Engineer: How does a small helical protein grip a site where nonpolar side chains and exposed backbone lie beside acidic residues? The target is a cytochrome c domain-containing protein, and the binder is a 92-residue minibinder.

Target: MPDRTDGASFFAQNCASCHGDSGRGDGPRAKTLPQRPTDLTQLSTRNGGDYPAARTLSYIYGDPEKSHLARVMPEFSSAMSDELVPVEIDGVFTPTPPQLAGLLAYLESIQD

Starting binder: GKSPAQVLILIHKQLVKNAPKDDEELRKYVKSEEFVMDLIDVYRRAKKKYDFEKMSDDERFDVLSKALLKRFKKNKKVAKLIRKVYELHFNQ

A model of the two together, with the target as the first chain:
């Protein structure tokens, strides 16, 4: 099972240019975007203190029942391997790409 | 389109969504690690057998659903649920 360290590497390679190394939405490419990237350290805070794993997964990977629900942020499904591992998300085990599993663990670790 | 991985994830979401409300045991089972590990195993075997890159989303759904039916043929409740999800997908 990929862990927080694998997620940190994926984040640095794929997310930090917009969200910043600390995830605060202040990355070097942030000014080129129509909207400021989300402060990813505040996901739990904005959700009443609970880490919103399922919503975060759908936002990053894309909702397989719908095509593009994210506004500015691209879906990263094509950047991930076609391998799957079981990940418990909000009480439901879900087939999940290993890179996404690591990324979700990393994002949880940076919550304020 | 959807990747083969996304199609399997869709099938699983539909199985969870359509499990009968009055069958708590089935609802718990389709959410379980054991069930998802079995789904993933079927997916891995299918990737070795079929060239998914040359298939449409519907062909991927068809192939994966039928592979799941074969795996779960002795579990009547799961097989019935897979057939329900298959029919819903193709009848929209």
């Amino acid at each position: 099972m990929p862990d927080r360290t694998d997620g940190a590497s994926f984040f640095a390679q794929n997310c930090a240019s917009c969200h910043g190394d600390s995830g605060r939405g202040d990355g070097p490419r942030a000014k080129t975007l129509p909207q400021r990237p989300t402060d990813l350290t505040q996901l739990s805070t904005r959700n009443g203190g609970d880490y919103p794993a399922a919503r975060t997964l759908s936002y990053i990977y894309g909702d397989p029942e719908k095509s593009h629900l994210a506004r500015v942020m691209p879906e990263f499904s094509s950047a991930m391997s076609d391998e799957l591992v079981p990940v418990e998300i909000d009480g439901v085990f879900t087939p999940t790409p290993p890179q996404l599993a690591g990324l979700l663990a990393y994002l949880e670790s940076i919550q304020d | 389109g959807k990747s083969p991985a996304q199609v399997l994830i869709l099938i699983h979401k539909q199985l969870v969504k359509n499990a009968p409300k009055d069958d708590e045991e089935l609802r718990k089972y389709v959410k379980s690690e054991e069930f998802v590990m079995d789904l993933i195993d079927v997916y891995r075997r299918a990737k070795k057998k079929y060239d998914f890159e040359k298939m449409s989303d519907d062909e991927r759904f068809d192939v994966l659903s039928k592979a799941l039916l074969k795996r779960f043929k002795k579990n009547k409740k799961v097989a019935k649920l897979i057939r329900k999800v298959y029919e819903l997908h193709f009848n929209q």

Analyst: Every structure and effect here is predicted, with no binding measurements involved. The binder's first helix lies against target Tyr61, Leu84 and Pro95. Its second meets the target strand at Val92 and Phe93, and its third runs from target Pro86 toward Asp82.

Engineer: What does Met37Ala/Arg44Lys do in the binder's third helix?

Analyst: Predicted binding is about the same. Residue 37 only grazes target Pro86 either way. Lys44 loses arginine's salt bridge to target Glu83 and its hydrogen bond to the Leu84 backbone, so those links seem dispensable here. The starting sequence remains the working design.

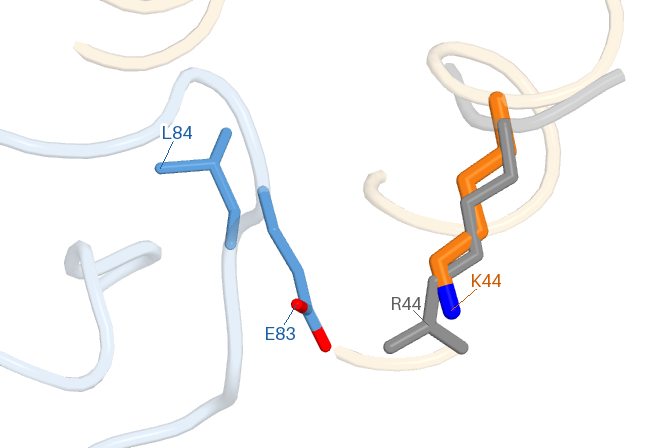
Arg44Lys beside target Glu83 and Leu84, with the old side chain gray, the new one orange and target residues blue. Here and below, any dashes link polar atoms that lie close in one sampled model; a bond that most other predictions lack is treated as absent in the text.

Engineer: And Lys31Ile, in the second helix?

Analyst: The calculation has no real preference, so Lys31 stays. Both residues rest on target Val92 and make a backbone-to-backbone hydrogen bond with Phe93, which needs no particular side chain.

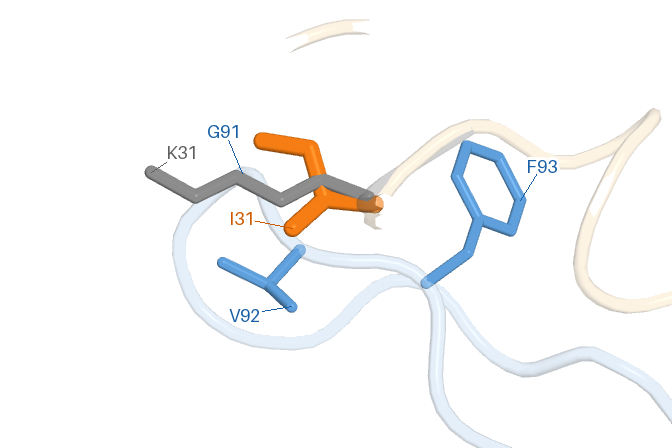
Lys31Ile with target Gly91, Val92 and Phe93.

Engineer: What about Val36Asn, in the third helix?

Analyst: It is expected to make little difference and is not kept. Asparagine retains valine's contacts with target Pro86, Phe93 and Pro95, adds Thr94 and hydrogen-bonds to the Phe93 backbone. That bond may only repay the cost of taking an amide out of water.

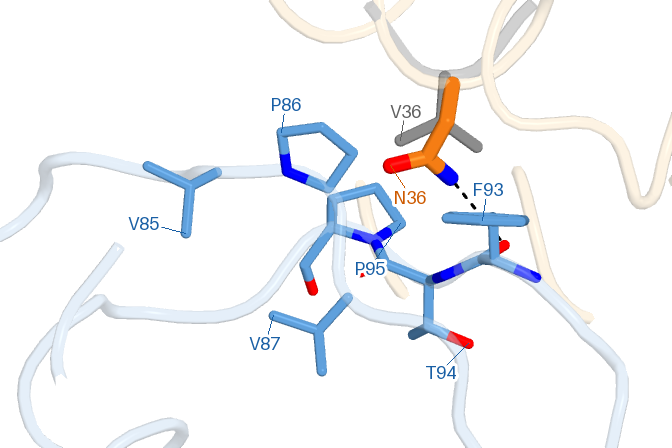
Val36Asn with target Pro86, Phe93, Thr94 and Pro95.

Engineer: How does Ser3Leu/Ile40Val fare?

Analyst: Predicted binding barely moves, and the working design stands. In the opening loop, Leu3 reaches target Ser77, whereas serine brushes Tyr61. In the third helix, the shorter Val40 keeps target Leu84 but loses Val85, Pro86 and Pro95. A gain and a loss could be cancelling.

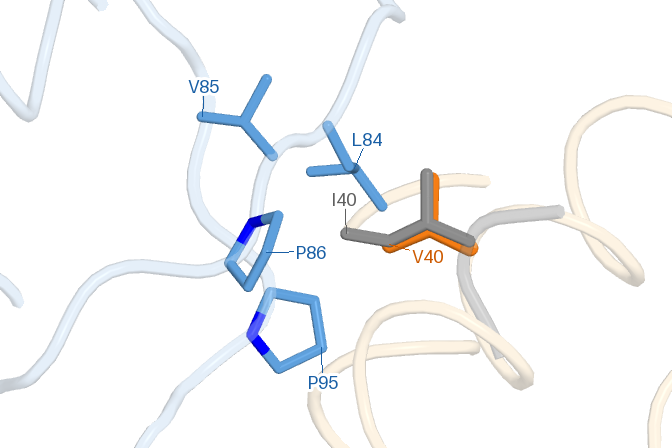
Ile40Val with target Leu84, Val85, Pro86 and Pro95.

Engineer: What happens with Ile9Tyr, in the first helix?

Analyst: It is predicted to boost binding, and this mutant becomes the working design. Isoleucine touches target Tyr61 and Pro95, while tyrosine spans Leu57, Tyr61, Gly62 and Thr94. Nearby, binder Gln6 gains a backbone hydrogen bond to target Tyr61, and binder Lys13 bonds to target Ser58. The broad ring probably seats the helix better, outweighing polar links lost by binder Arg44 and Lys47.

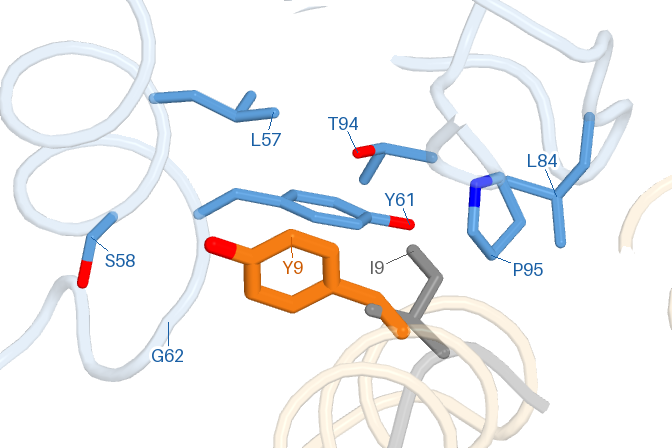
Ile9Tyr with target Leu57, Tyr61, Gly62, Thr94 and Pro95.

Engineer: And Glu33Ala/Arg44Phe, both in the third helix?

Analyst: Predicted binding is far weaker, so neither is kept. Ala33 retains target Phe93 but loses Pro86. Phe44 gives up the hydrogen bond to the target's Leu84 backbone and lies against Asp82 and Glu83, while binder Tyr43 loses its bond to the target's Asp82 backbone. A nonpolar ring against acids is a plausible mismatch, though either replacement could be responsible.

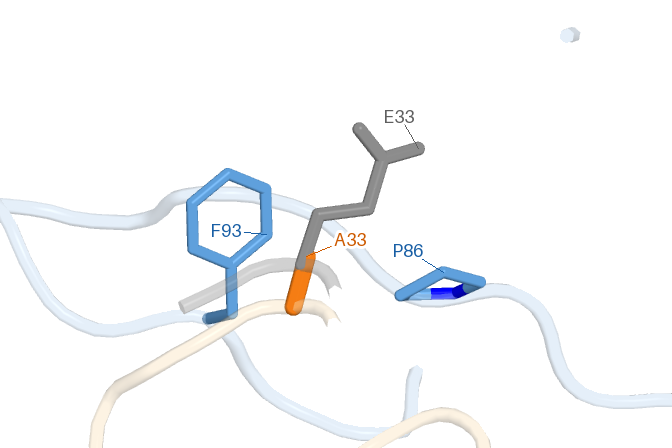
Glu33Ala with target Pro86 and Phe93.

Engineer: What does Ser3Tyr/Leu8Lys bring to the opening loop and first helix?

Analyst: The pair is expected to hurt and is dropped. Tyr3 rests on target Ser77 and Ser78. Lys8 keeps target Leu84 and forms a salt bridge with Asp82, but loses Pro95. Binder Ala5 also leaves target Leu84, and binder Gln6 loses its backbone bond to target Tyr61. Either replacement may unsettle the helix more than new salt bridges can repay.

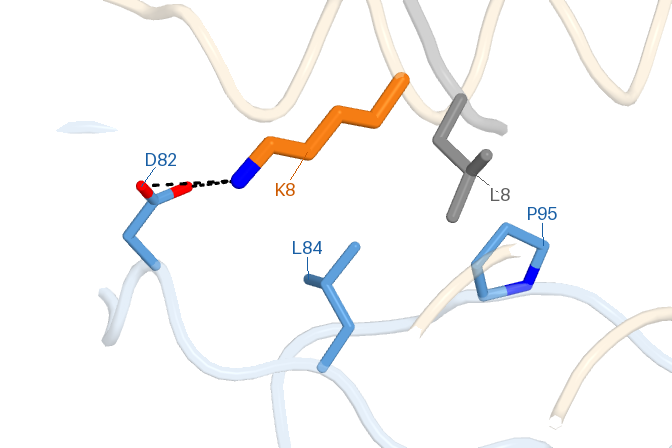
Leu8Lys with target Asp82, Leu84 and Pro95.

Engineer: What about Gly1Ser/Lys31Trp?

Analyst: This mutant is favored by the calculation and becomes the working design, with Tyr9 retained. Ser1 grazes target Glu65, where glycine has no steady contact. Trp31 keeps lysine's contact with target Val92 and the backbone bond to Phe93. The indole might cover the valine better, but the partners hardly change, and neither replacement can take sole credit.

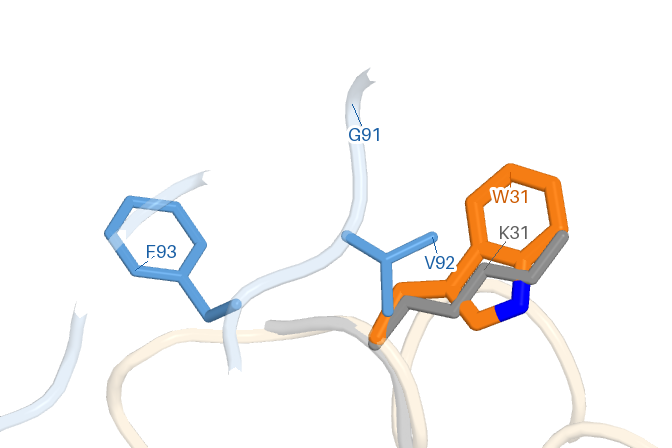
Lys31Trp with target Gly91, Val92 and Phe93.

Engineer: Does the neighboring Ser32Ile matter?

Analyst: Predicted binding holds level, so serine stays. Both side chains merely skim target Phe93, and the extra nonpolar bulk finds no new partner.

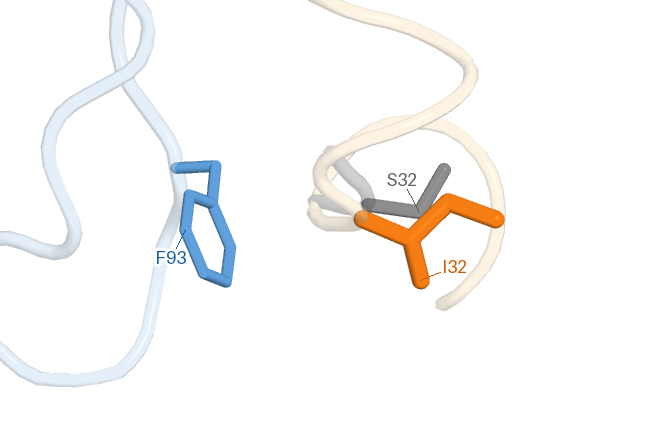
Ser32Ile beside target Phe93.

Engineer: And Asp41Glu, in the third helix?

Analyst: The calculation treats it as neutral, and it is left out. Neither acid steadily touches the target. Binder Arg44 loses its bond to the target's Leu84 backbone, again at no evident cost.

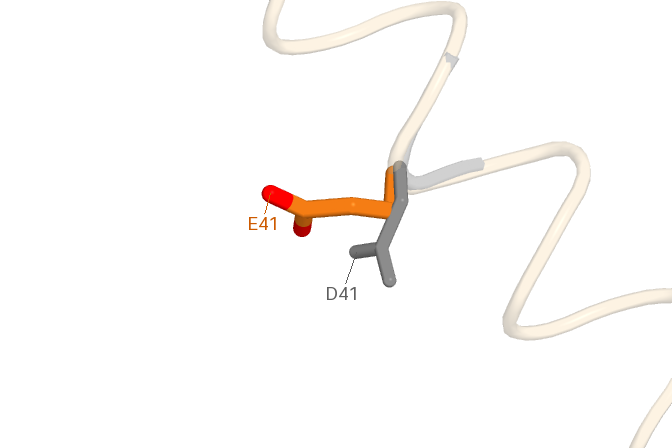
Asp41Glu, with no target residue close enough to draw.

Engineer: How do the loop replacements Ser3Thr/Glu53His fare?

Analyst: They are expected neither to help nor to hurt, and are not adopted. Thr3 brushes target Tyr61 as serine does, and residue 53 stays off the target. Binder His12 gains a hydrogen bond to the target's Phe93 backbone without apparent benefit.

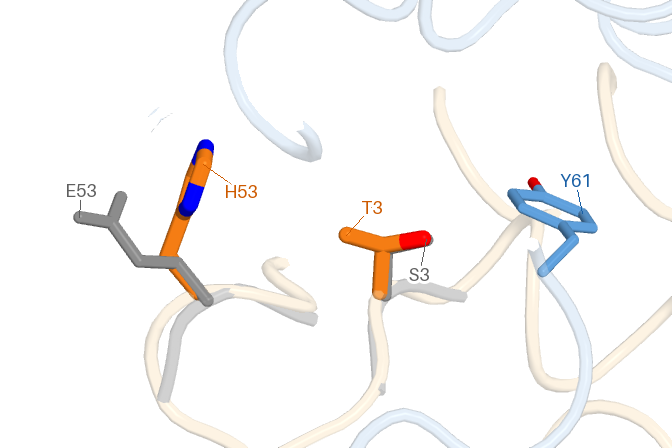
Ser3Thr/Glu53His, with target Tyr61.

Engineer: What about Leu10Val, in the first helix?

Analyst: Predicted binding is essentially unchanged, and leucine stays. It rests on target Gly62, while valine only grazes Gly62 and Pro64, suggesting that this contact contributes little.

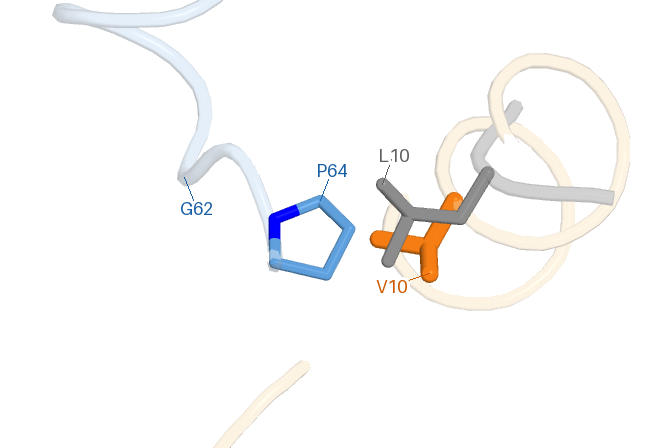
Leu10Val with target Gly62 and Pro64.

Engineer: And Val36Tyr/Lys47Leu, along the third helix?

Analyst: The calculation rates it level with the working design, which stands. Tyr36 trades contact with target Phe93 for Val85 and hydrogen-bonds to the backbone of Leu84 and Val85. Leu47 forfeits lysine's salt bridge to target Asp82. Binder Leu8 also leaves target Leu84, so gains and losses may balance.

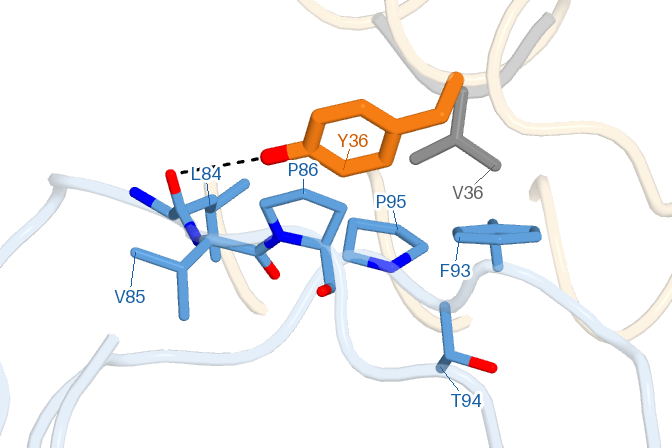
Val36Tyr with target Leu84, Val85, Pro86, Phe93 and Pro95.

Engineer: What does Ala5Gln do in the first helix?

Analyst: It is predicted to diminish binding, so alanine stays. Alanine sits against target Leu84. Glutamine keeps that contact, reaches Asp82 and adds a backbone hydrogen bond with Tyr61, but binder Leu8 comes off target Leu84. The longer polar side chain may crowd a spot that suits a methyl group.

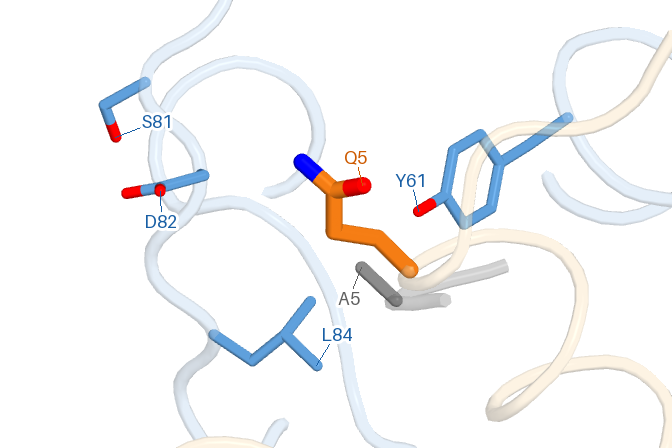
Ala5Gln with target Tyr61, Asp82 and Leu84.

Engineer: What about Glu53His alone?

Analyst: No real change in binding is predicted, and it is not kept. Neither loop residue holds the target. Binder Lys47 gains a bond to the target's Asp82 backbone, to no visible advantage.

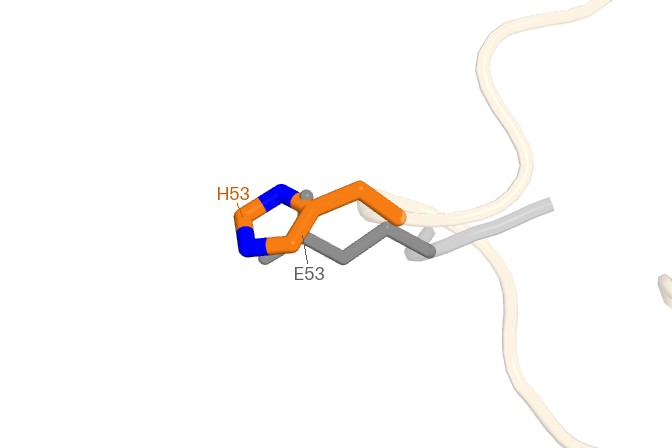
Glu53His, with no target residue near enough to show.

Engineer: And Lys13Ser, in the first helix?

Analyst: Predicted binding is much the same, so lysine remains. Serine loses the hydrogen bond to target Ser58, while binder His12 gains one to the target's Phe93 backbone. Either the lysine's bond matters little or the exchange is even.

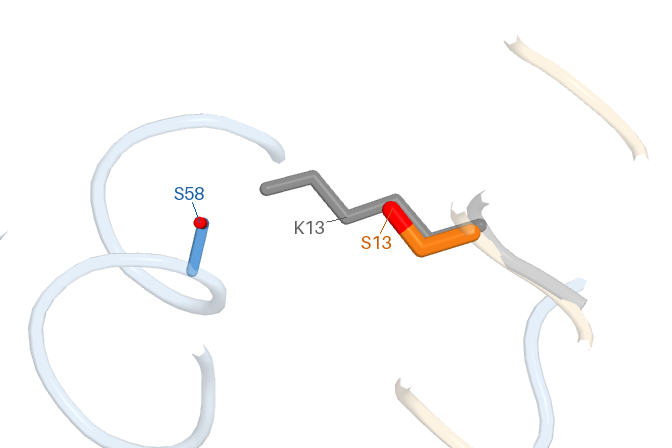
Lys13Ser beside target Ser58.

Engineer: How does His12Arg fare next door?

Analyst: It is disfavored by the calculation and dropped. Arginine keeps histidine's contact with target Pro95 and adds a bond to the Phe93 backbone, but binder Leu8 and Leu10 slip off target Leu84 and Gly62, respectively. Both losses also occur in a neutral mutant, so they are an incomplete explanation. A long, charged side chain may simply fit less well beside the proline.

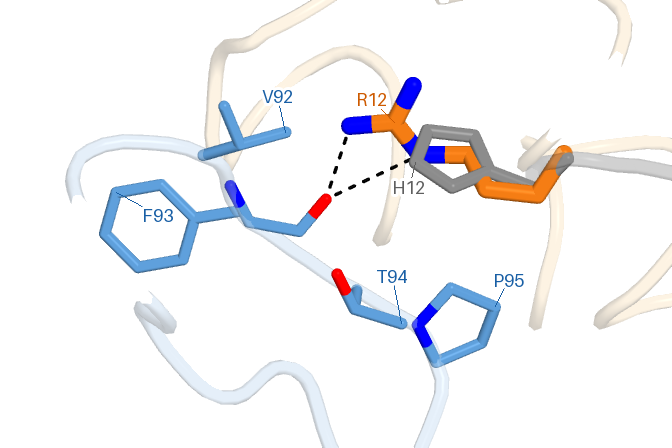
His12Arg with target Phe93, Thr94 and Pro95.

Engineer: And Lys2Thr/Ser3Ile, in the opening loop?

Analyst: Predicted binding is weaker, and the working design is unchanged. Thr2 loses lysine's slight touch on target Gly62, and Ile3 shifts from target Tyr61 to Ser77. Binder Tyr9 leaves target Gly62, and binder Tyr43 bonds to the side chain of target Asp82 instead of its backbone. The binder may settle differently, but Leu3 also reaches Ser77 in a neutral mutant, so the cause is uncertain.

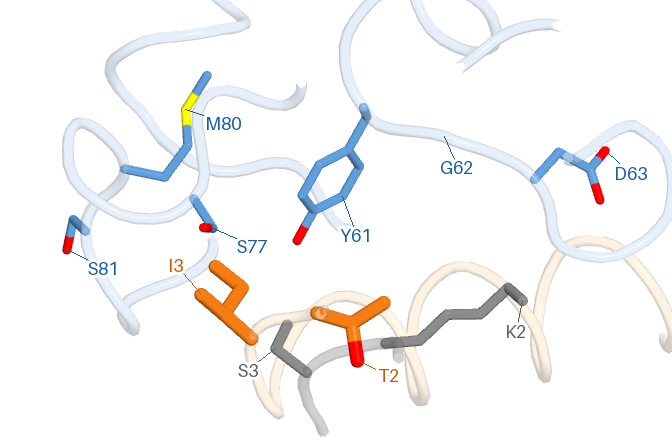
Lys2Thr/Ser3Ile with target Tyr61, Gly62 and Ser77.

Engineer: What does Leu10Ala do?

Analyst: It is expected to have little effect and is not adopted. Alanine has no steady target contact, binder Tyr9 also leaves target Gly62, and binder Lys2 picks up target Pro64. As with valine, the result suggests that position 10 needs little bulk.

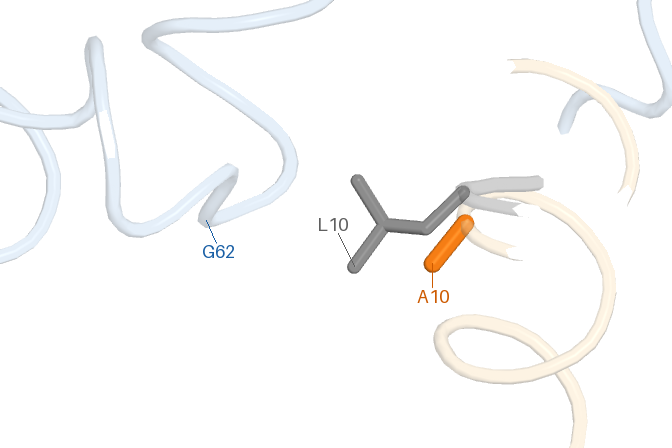
Leu10Ala beside target Gly62.

Engineer: Which design comes out best overall?

Analyst: The one carrying Gly1Ser/Ile9Tyr/Lys31Trp. Its predicted binding is far stronger than the starting design's, and its interface is modelled with confidence.

Final binder: SKSPAQVLYLIHKQLVKNAPKDDEELRKYVWSEEFVMDLIDVYRRAKKKYDFEKMSDDERFDVLSKALLKRFKKNKKVAKLIRKVYELHFNQ

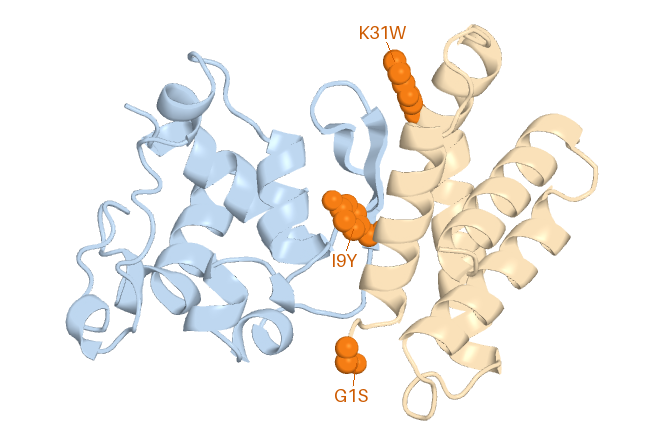
The whole final complex, with the target pale blue, the binder pale orange and side chains that differ from the start as orange spheres.

Engineer: So what does this target want from a binder?

Analyst: Most clearly, the predictions favor tyrosine at binder position 9, spread over target Leu57, Tyr61 and Thr94. They also favor Trp31 against target Val92, though only as tested with Ser1. Around the target's Leu84, Pro86 and Pro95, the preferred design has a small Ala5, a compact His12 and nonpolar Leu8, Val36 and Ile40, with some latitude at 36 and 40. Binder Glu33 covers target Pro86 and Phe93, while binder Tyr43, Arg44 and Lys47 offer polar groups to target Asp82 and the neighboring backbone. Binder positions 10, 13, 32, 41 and 53 tolerate the replacements tried.

The predictions disfavor Gln5 and Arg12, along with the pairs Ser3Tyr/Leu8Lys, Lys2Thr/Ser3Ile and especially Glu33Ala/Arg44Phe. Extra hydrogen bonds and salt bridges often bring no predicted gain, so the calculations favor preserving close nonpolar packing over adding polar links at its expense.